# An antibody Fv against Desulfurellales MazF

The site on MazF, a toxin and transcriptional modulator from Desulfurellales, posed a mixed chemical problem. Nonpolar side chains lay among arginines, lysines and exposed backbone, so a binder had to cover greasy surface while supplying partners for the polar groups it buried. Every structure and outcome described here was computed, and none was measured.

Target sequence: MTRYSFGDIVIIGFPFTNMNNAVMRPAMVLVDIGDEDVIVCKITSQKRDVDTDLYINNWRDKGLLRQSYVRLSKIATLNRKDIKKKMDRLNEEDIEKAKDILRKLLEL

Starting Fv: VH: EVQLVESGGGLVQPGGSLRLSCAASGFSVDNFPIHWVRQAPGQGLEWVAYIDADSGSTSYADSVKGRFTISADTSKNTAYLQMNSLRAEDTAVYYCARINFDIDAPPFTSYFYYWGQGTLVTVSS VL: DIQMTQSPSSLSASVGDRVTITCRASQSIGDGLAWYQQKPGKAPKLLIYSASSLASGVPSRFSGSRSGTDFTLTISSLQPEDFATYYCQQSPSSDTTGTFGQGTKVEIK

A model of the two together, with the target as the first chain:
């Protein structure tokens, strides 16, 4: 069973009833409990002027085609089987920034 | 930074064999499929094969099926193209390439953003 | 498999000209098309992805558009460094491998 770590960039697929999977989205892993559940944050190319978005340094090397952000305010729980592939991992500096933003967002 | 470096090209007789290598750095070949694209002298680009080392999935162009085998050694972060039963029409510069994704486009699409410098294979008597 | 028919095979133009290159898919591929630039002795370079999106660092004189299965690459004002061969490519998808057009060589008069 694959274990994911905080800061992993993954591809999420939502299956449909036909042969083609029409919806895939990138996300950043927050936590993998080691059960069927994985908690993630949305990744988007849509810039907003908010303190809770994290710019992804070296997004090009990580497999993206334009400037992209982790939207740390958009948290979801997924089944592990919905994760189709790990692309890469945030840089260490970005991981620390993400943790700082989450501490403030979650009032910890 | 992402880099791809091809090696193993050279001169070979028809019917011969050659193995190309694509050494990757700056990413894991487990995470991104490696593609081979070739270009005959004075001609256009032709996709040849891919491998997804994570799933073991491979695919080949009809022009090379049964003669070429793509593989990967994840411990060396390298993909290989074993070329057997070579023909004159296999003469080309062989590039390896890696995709990047457009995350905004439905359906989810990918495009060759990173390319190696290419390695020349010449099949001649 | 899907065929990509690219035209013209070559063209000559002067610096400052507007240049248009077309690519037709044999069946619908949505916006799943890229344009690449290749200079002699170099690997191809991604210019346009998803039919009309400009890759990072590509000059704004390049643009792409789609009408049905017809795709167009436009260079609004040709520069000396734009002398190259241009290829369209169907994006690889779940069960396709991505087909390239035959290329368009742009030569300066």
């Amino acid at each position: 069973m694959t274990r994911y770590s905080f800061g992993d960039i993954v591809i999420i697929g939502f299956p449909f009833t036909n042969m083609n999977n029409a919806v895939m989205r990138p996300a950043m892993v927050l936590v993998d409990i080691g059960d069927e559940d994985v908690i993630v944050c949305k990744i988007t190319s849509q810039k907003r002027d908010v303190d809770t978005d994290l710019y992804i340094n070296n997004w090009r090397d990580k497999g993206l085609l334009r400037q992209s952000y982790v939207r740390l305010s958009k948290i979801a729980t997924l089944n592990r089987k919905d994760i189709k592939k790990k692309m890469d991992r945030l840089n260490e500096e970005d991981i620390e920034k993400a943790k700082d933003i989450l501490r403030k967002l979650l009032e910890l | 930074e992402v880099q791809l470096v091809e090696s193993g090209g050279g001169l070979v007789q028809p019917g011969g064999s050659l193995r190309l290598s694509c050494a990757a750095s700056g990413f894991s070949v487990d995470n991104f499929p490696i593609h081979w694209v070739r270009q005959a002298p004075g001609q256009g680009l032709e996709w040849v094969a891919y491998i997804d080392a994570d799933s073991g999935s491979t695919s080949y162009a009809d022009s090379v099926k049964g003669r070429f085998t793509i593989s990967a050694d994840t411990s060396k972060n390298t993909a290989y193209l074993q070329m057997n039963s070579l023909r004159a029409e296999d003469t080309a510069v062989y590039y390896c390439a890696r995709i990047n994704f457009d995350i905004d486009a439905p359906p989810f699409t990918s495009y060759f953003y990173y390319w190696g410098q290419g390695t020349l294979v010449t099949v001649s008597s | 498999d899907i065929q990509m028919t690219q035209s013209p095979s070559s063209l000559s133009a002067s610096v400052g000209d507007r240049v248009t290159i077309t690519c037709r898919a044999s069946q619908s591929i949505g916006d799943g098309l890229a344009w690449y630039q290749q200079k002699p002795g170099k690997a191809p370079k991604l210019l346009i992805y998803s039919a009309s999106s400009l890759a990072s660092g590509v000059p704004s004189r390049f643009s792409g558009s789609r009408s049905g299965t017809d795709f167009t690459l436009t260079i609004s004002s040709l520069q000396p460094e734009d002398f190259a061969t241009y290829y369209c490519q169907q994006s690889p998808s779940s069960d396709t491998t991505g087909t390239f057009g035959q290329g368009t060589k742009v030569e300066i008069k």

Numbering is sequential along each chain, with no antibody scheme applied. Binder residues are marked VH or VL. Each step made one mutation in the current lead, initially the starting Fv, and was judged against it.

## 1. VH N100G

VH N100G made predicted binding much weaker and was discarded. In CDR-H3, the asparagine had hydrogen-bonded to the backbone of target R60 and L64 and rested against G63, L64 and L65. The variant had no reliable pose. Glycine offers neither an amide side chain nor bulk, and may also have loosened the loop.

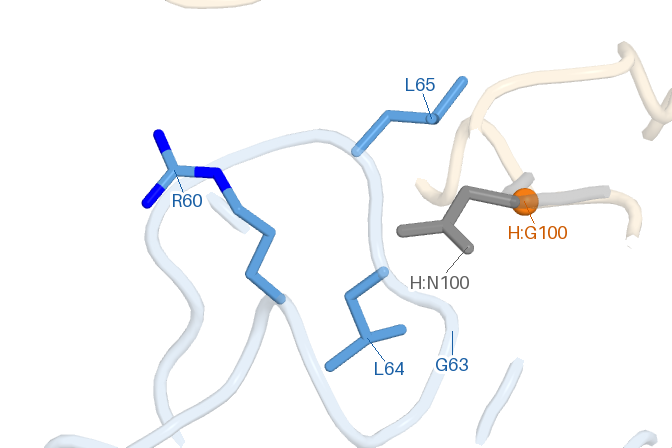
VH N100G beside target R60, G63, L64 and L65, with the old side chain gray, the new one orange and target residues blue. Dashes in these pictures mark polar contacts in a single prediction; a bond that most other predictions lack is treated as absent in the text.

## 2. VH N100Y

With VH N100Y, predicted affinity fell sharply, and the starting Fv remained the current lead. Again the complex could not be modelled with confidence. A large ring probably could not fit where the compact amide had met the target backbone, or reproduce its hydrogen bonds.

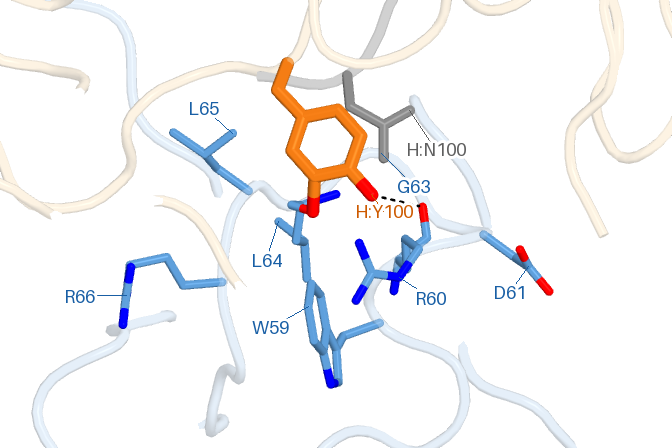
VH N100Y with target W59, R60, D61 and G63 through R66.

## 3. VH N31F

Predicted binding was weaker with VH N31F in CDR-H1, so it was dropped. Phenylalanine lay against target K86 and M87, as asparagine had, but the hydrogen bond to the M87 backbone disappeared. The added nonpolar surface apparently did not repay the loss of that polar partner.

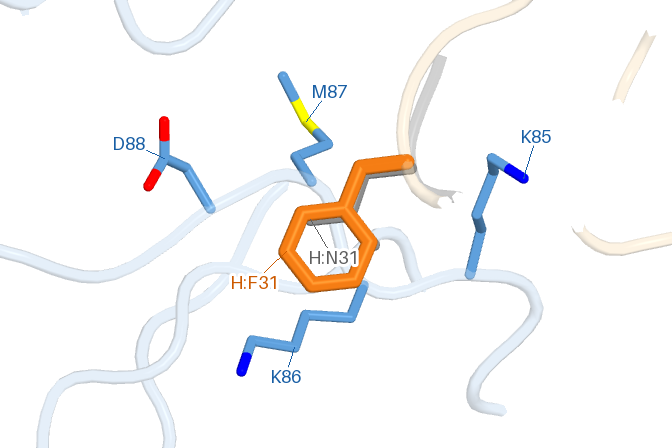
VH N31F beside target K85, K86, M87 and D88.

## 4. VH F101Y

VH F101Y raised predicted affinity and became the current lead. This CDR-H3 residue kept its backbone-to-backbone hydrogen bonds with target G63 and L65, and its ring now touched I11 as well as M87. Elsewhere, VH Y114 gained packing against target D61 and VL S56 against W59, while VL Y49 and VL S53 lost their hydrogen bonds to R66. The new hydroxyl had no evident partner, so any benefit from it may have come through the seating of the ring.

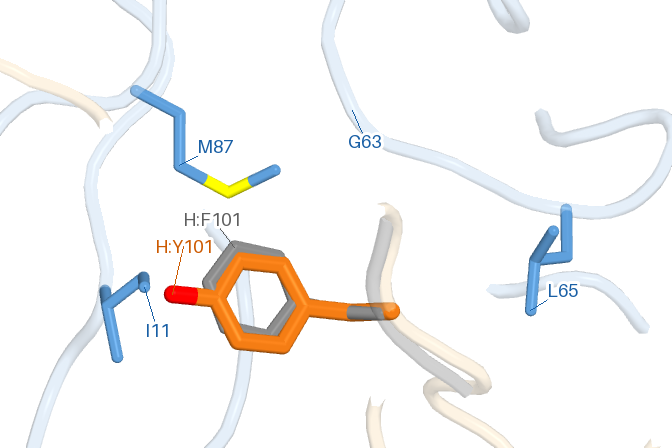
VH F101Y among target I11, G63, L65 and M87.

## 5. VH D30L

Predicted binding grew stronger with VH D30L, which was carried forward. At this CDR-H1 position, both aspartate and leucine hydrogen-bonded to target K85 through their own backbone. The bonds from VL Y49 and VL S53 to target R66 returned, but these were on the other antibody chain, and the local contacts did not explain the gain.

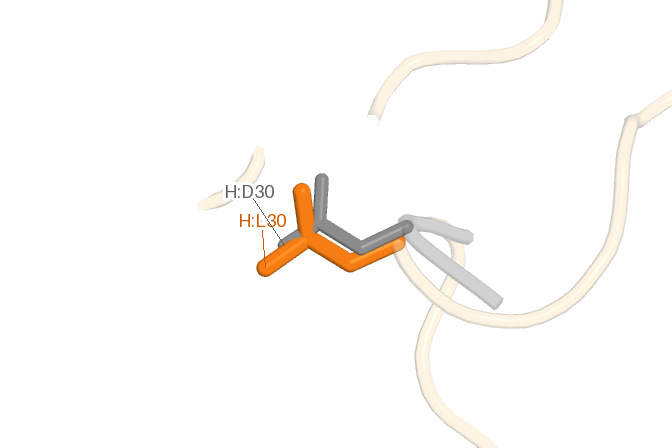
Close-up of VH D30L, with no target residue near enough to draw.

## 6. VH N100Q

VH N100Q caused a large fall in predicted affinity and was not kept. Glutamine still bonded to the backbone of target R60 and L64, but it no longer packed against L64. Other interactions went too: the hydrogen bonds from VH N31 to the target M87 backbone and from VH Y114 to the R60 backbone, and the salt bridge from VH D104 to target R66. The extra methylene plausibly shifted the surrounding loops. Together with glycine and tyrosine, this suggested that the position needed both an amide and the short reach of asparagine.

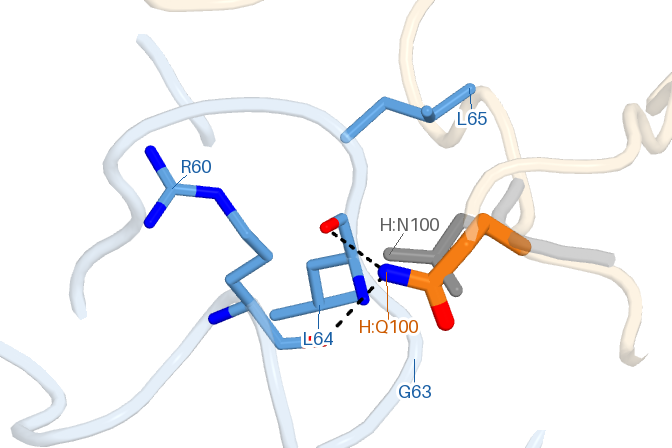
VH N100Q against target R60, G63, L64 and L65.

## 7. VH P106E

Predicted affinity rose with VH P106E, and this variant took over as the current lead. The CDR-H3 proline had made no consistent contact with the target, whereas glutamate formed a salt bridge with target R25. Giving that arginine an acidic partner probably outweighed the accompanying loss of packing between VH I103 and target T44, although removing proline could also have altered the loop.

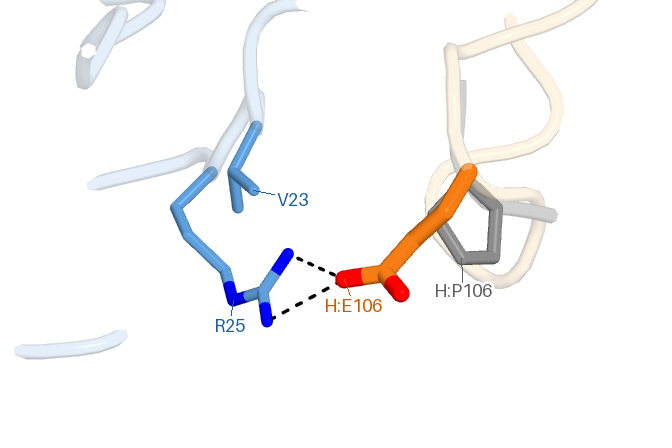
VH P106E near target V23 and R25.

## 8. VL S56V

VL S56V left predicted binding about the same, so serine stayed. In CDR-L2, it had touched target W59 and hydrogen-bonded to R60. Valine kept the W59 contact and added packing against R66, but had no hydroxyl for R60. The polar loss and nonpolar gain seemed to cancel.

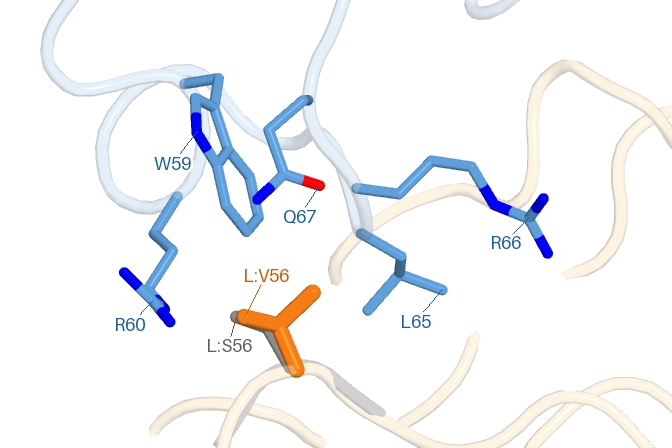
VL S56V with target W59, R60, L65, R66 and Q67.

## 9. VH Y113D

Predicted binding became far weaker with VH Y113D, which was rejected. The CDR-H3 tyrosine had both lain against target R60 and hydrogen-bonded to it, and the variant yielded no trustworthy pose. Although aspartate complements arginine in charge, it probably lacked the reach and broad ring face that this contact used.

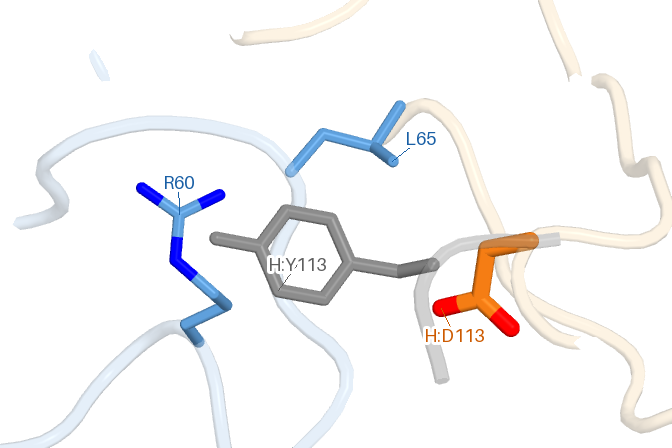
VH Y113D beside target R60 and L65.

## 10. VH R98P

VH R98P lowered predicted affinity steeply and was set aside. From the base of CDR-H3, arginine had hydrogen-bonded to the backbone of target R60 and D61. The variant could not be placed confidently on the target. Proline has no donor for those carbonyls, and its constrained backbone may also have distorted the loop.

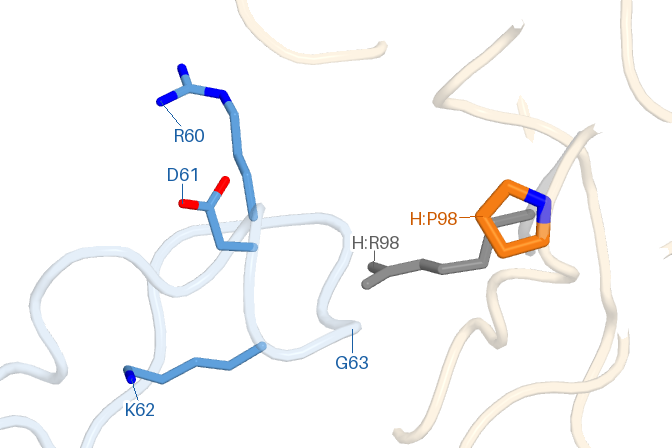
VH R98P overlaid on the earlier design's pose, with target R60, D61, K62 and G63.

## 11. VH R98W

With VH R98W, predicted binding was also much weaker, and arginine was retained. No dependable pose emerged. Tryptophan is large and has a hydrogen-bond donor, but its rigid ring is a poor substitute for a flexible chain ending in guanidinium. The shared loss of bonds to the target R60 and D61 backbone was a likely factor in both mutations at this position.

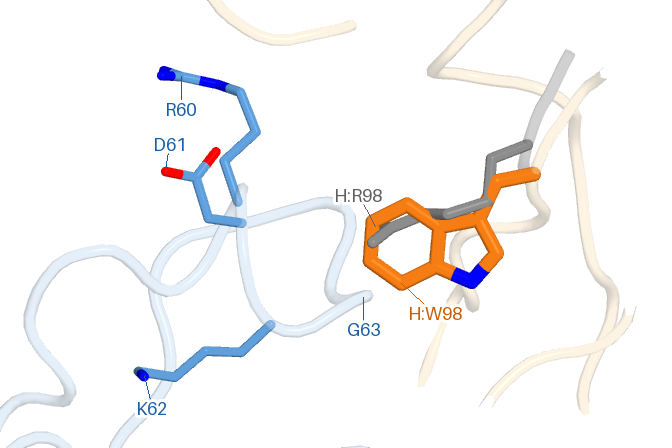
VH R98W next to target R60, D61, K62 and G63.

## 12. VH Y101F

Predicted affinity fell on the reversion VH Y101F, so the current lead kept tyrosine. Both rings touched target I11 and M87, and both residues paired with the G63 backbone. Phenylalanine even restored a backbone bond to target L65 that the current lead had lost, and VH Y113 gained packing against L65. Tyrosine was thus preferred in two backgrounds, for reasons the contacts did not reveal. Reaching I11 could not be the whole explanation.

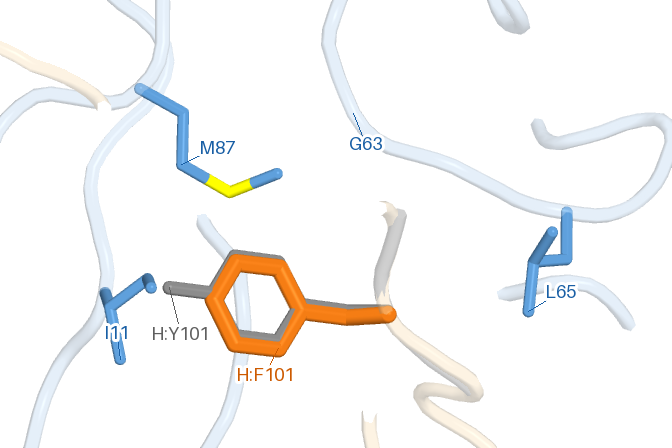
VH Y101F among target I11, G63, L65 and M87.

## 13. VH D54E

VH D54E made no clear difference to predicted affinity and was not adopted. Either acid at this CDR-H2 position formed a salt bridge with target K85, and the return of packing between VH I103 and target T44 brought no evident net benefit. The flexible lysine could presumably accommodate both side-chain lengths.

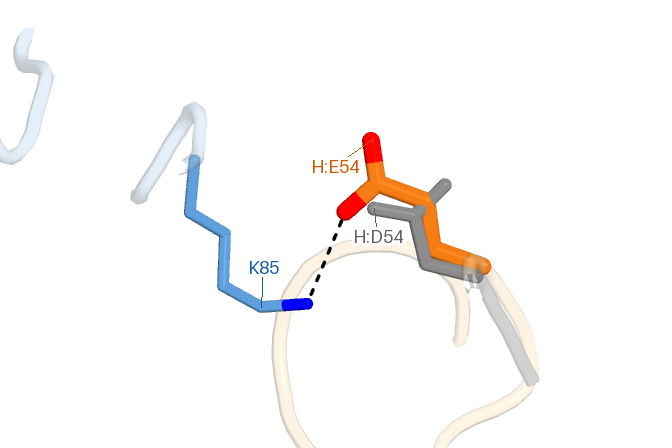
VH D54E beside target K85.

## 14. VH F108R

VH F108R gave weaker predicted binding and left the current lead unchanged. The CDR-H3 phenylalanine had covered target I11, M24, R25 and P26. Arginine touched only M24, and VH Y101 also lost contact with target I11. A charged side chain probably suited this largely nonpolar patch poorly, particularly with the like-charged R25 nearby.

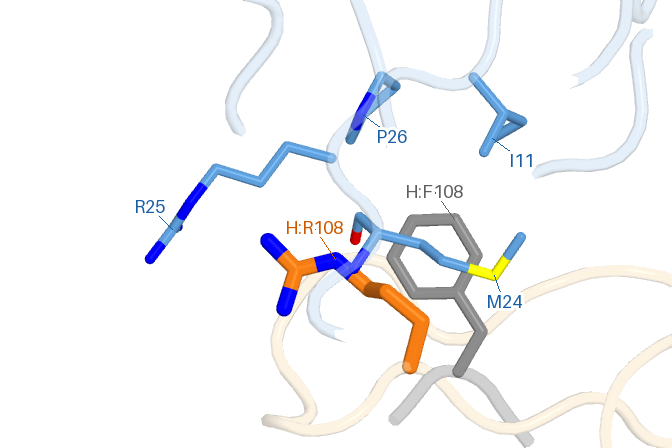
VH F108R against target I11, M24, R25 and P26.

## The resulting design

The best design carried VH D30L/F101Y/P106E. Its predicted binding was much stronger than that of the starting Fv, and its interface was modelled with confidence.

Final Fv: VH: EVQLVESGGGLVQPGGSLRLSCAASGFSVLNFPIHWVRQAPGQGLEWVAYIDADSGSTSYADSVKGRFTISADTSKNTAYLQMNSLRAEDTAVYYCARINYDIDAEPFTSYFYYWGQGTLVTVSS VL: DIQMTQSPSSLSASVGDRVTITCRASQSIGDGLAWYQQKPGKAPKLLIYSASSLASGVPSRFSGSRSGTDFTLTISSLQPEDFATYYCQQSPSSDTTGTFGQGTKVEIK

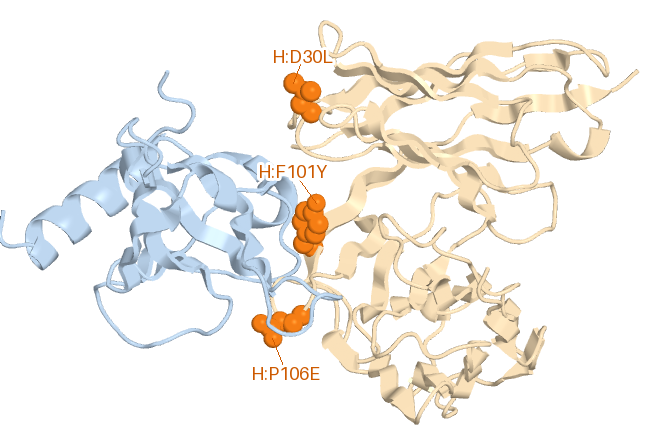
The whole final complex, with the target pale blue, the binder pale orange and side chains that differ from the start as orange spheres.

## What this target wants

The predictions favored a binder whose CDR-H3 closely matched target residues R60 through L65. That meant arginine at VH 98 and asparagine at VH 100 to bond to the backbone, and tyrosine at VH 113 to lie against the R60 side chain. Every replacement tried at these positions was very costly, even glutamine for asparagine.

On the nonpolar surface formed by target I11, M24, P26 and M87, they favored aromatic rings: phenylalanine at VH 108 and tyrosine at VH 101. Around it, they favored glutamate at VH 106 for target R25 and asparagine at VH 31 for the target M87 backbone. Leucine did better than aspartate at VH 30, without a clear structural reason. There was latitude at VH 54, where either acid served target K85, and at VL 56, where serine and valine were comparable.

The changes to avoid, by these predictions, were removing or lengthening side chains that bonded to target backbone, putting a positive charge on the nonpolar patch, and trading the ring against target R60 for a short acid.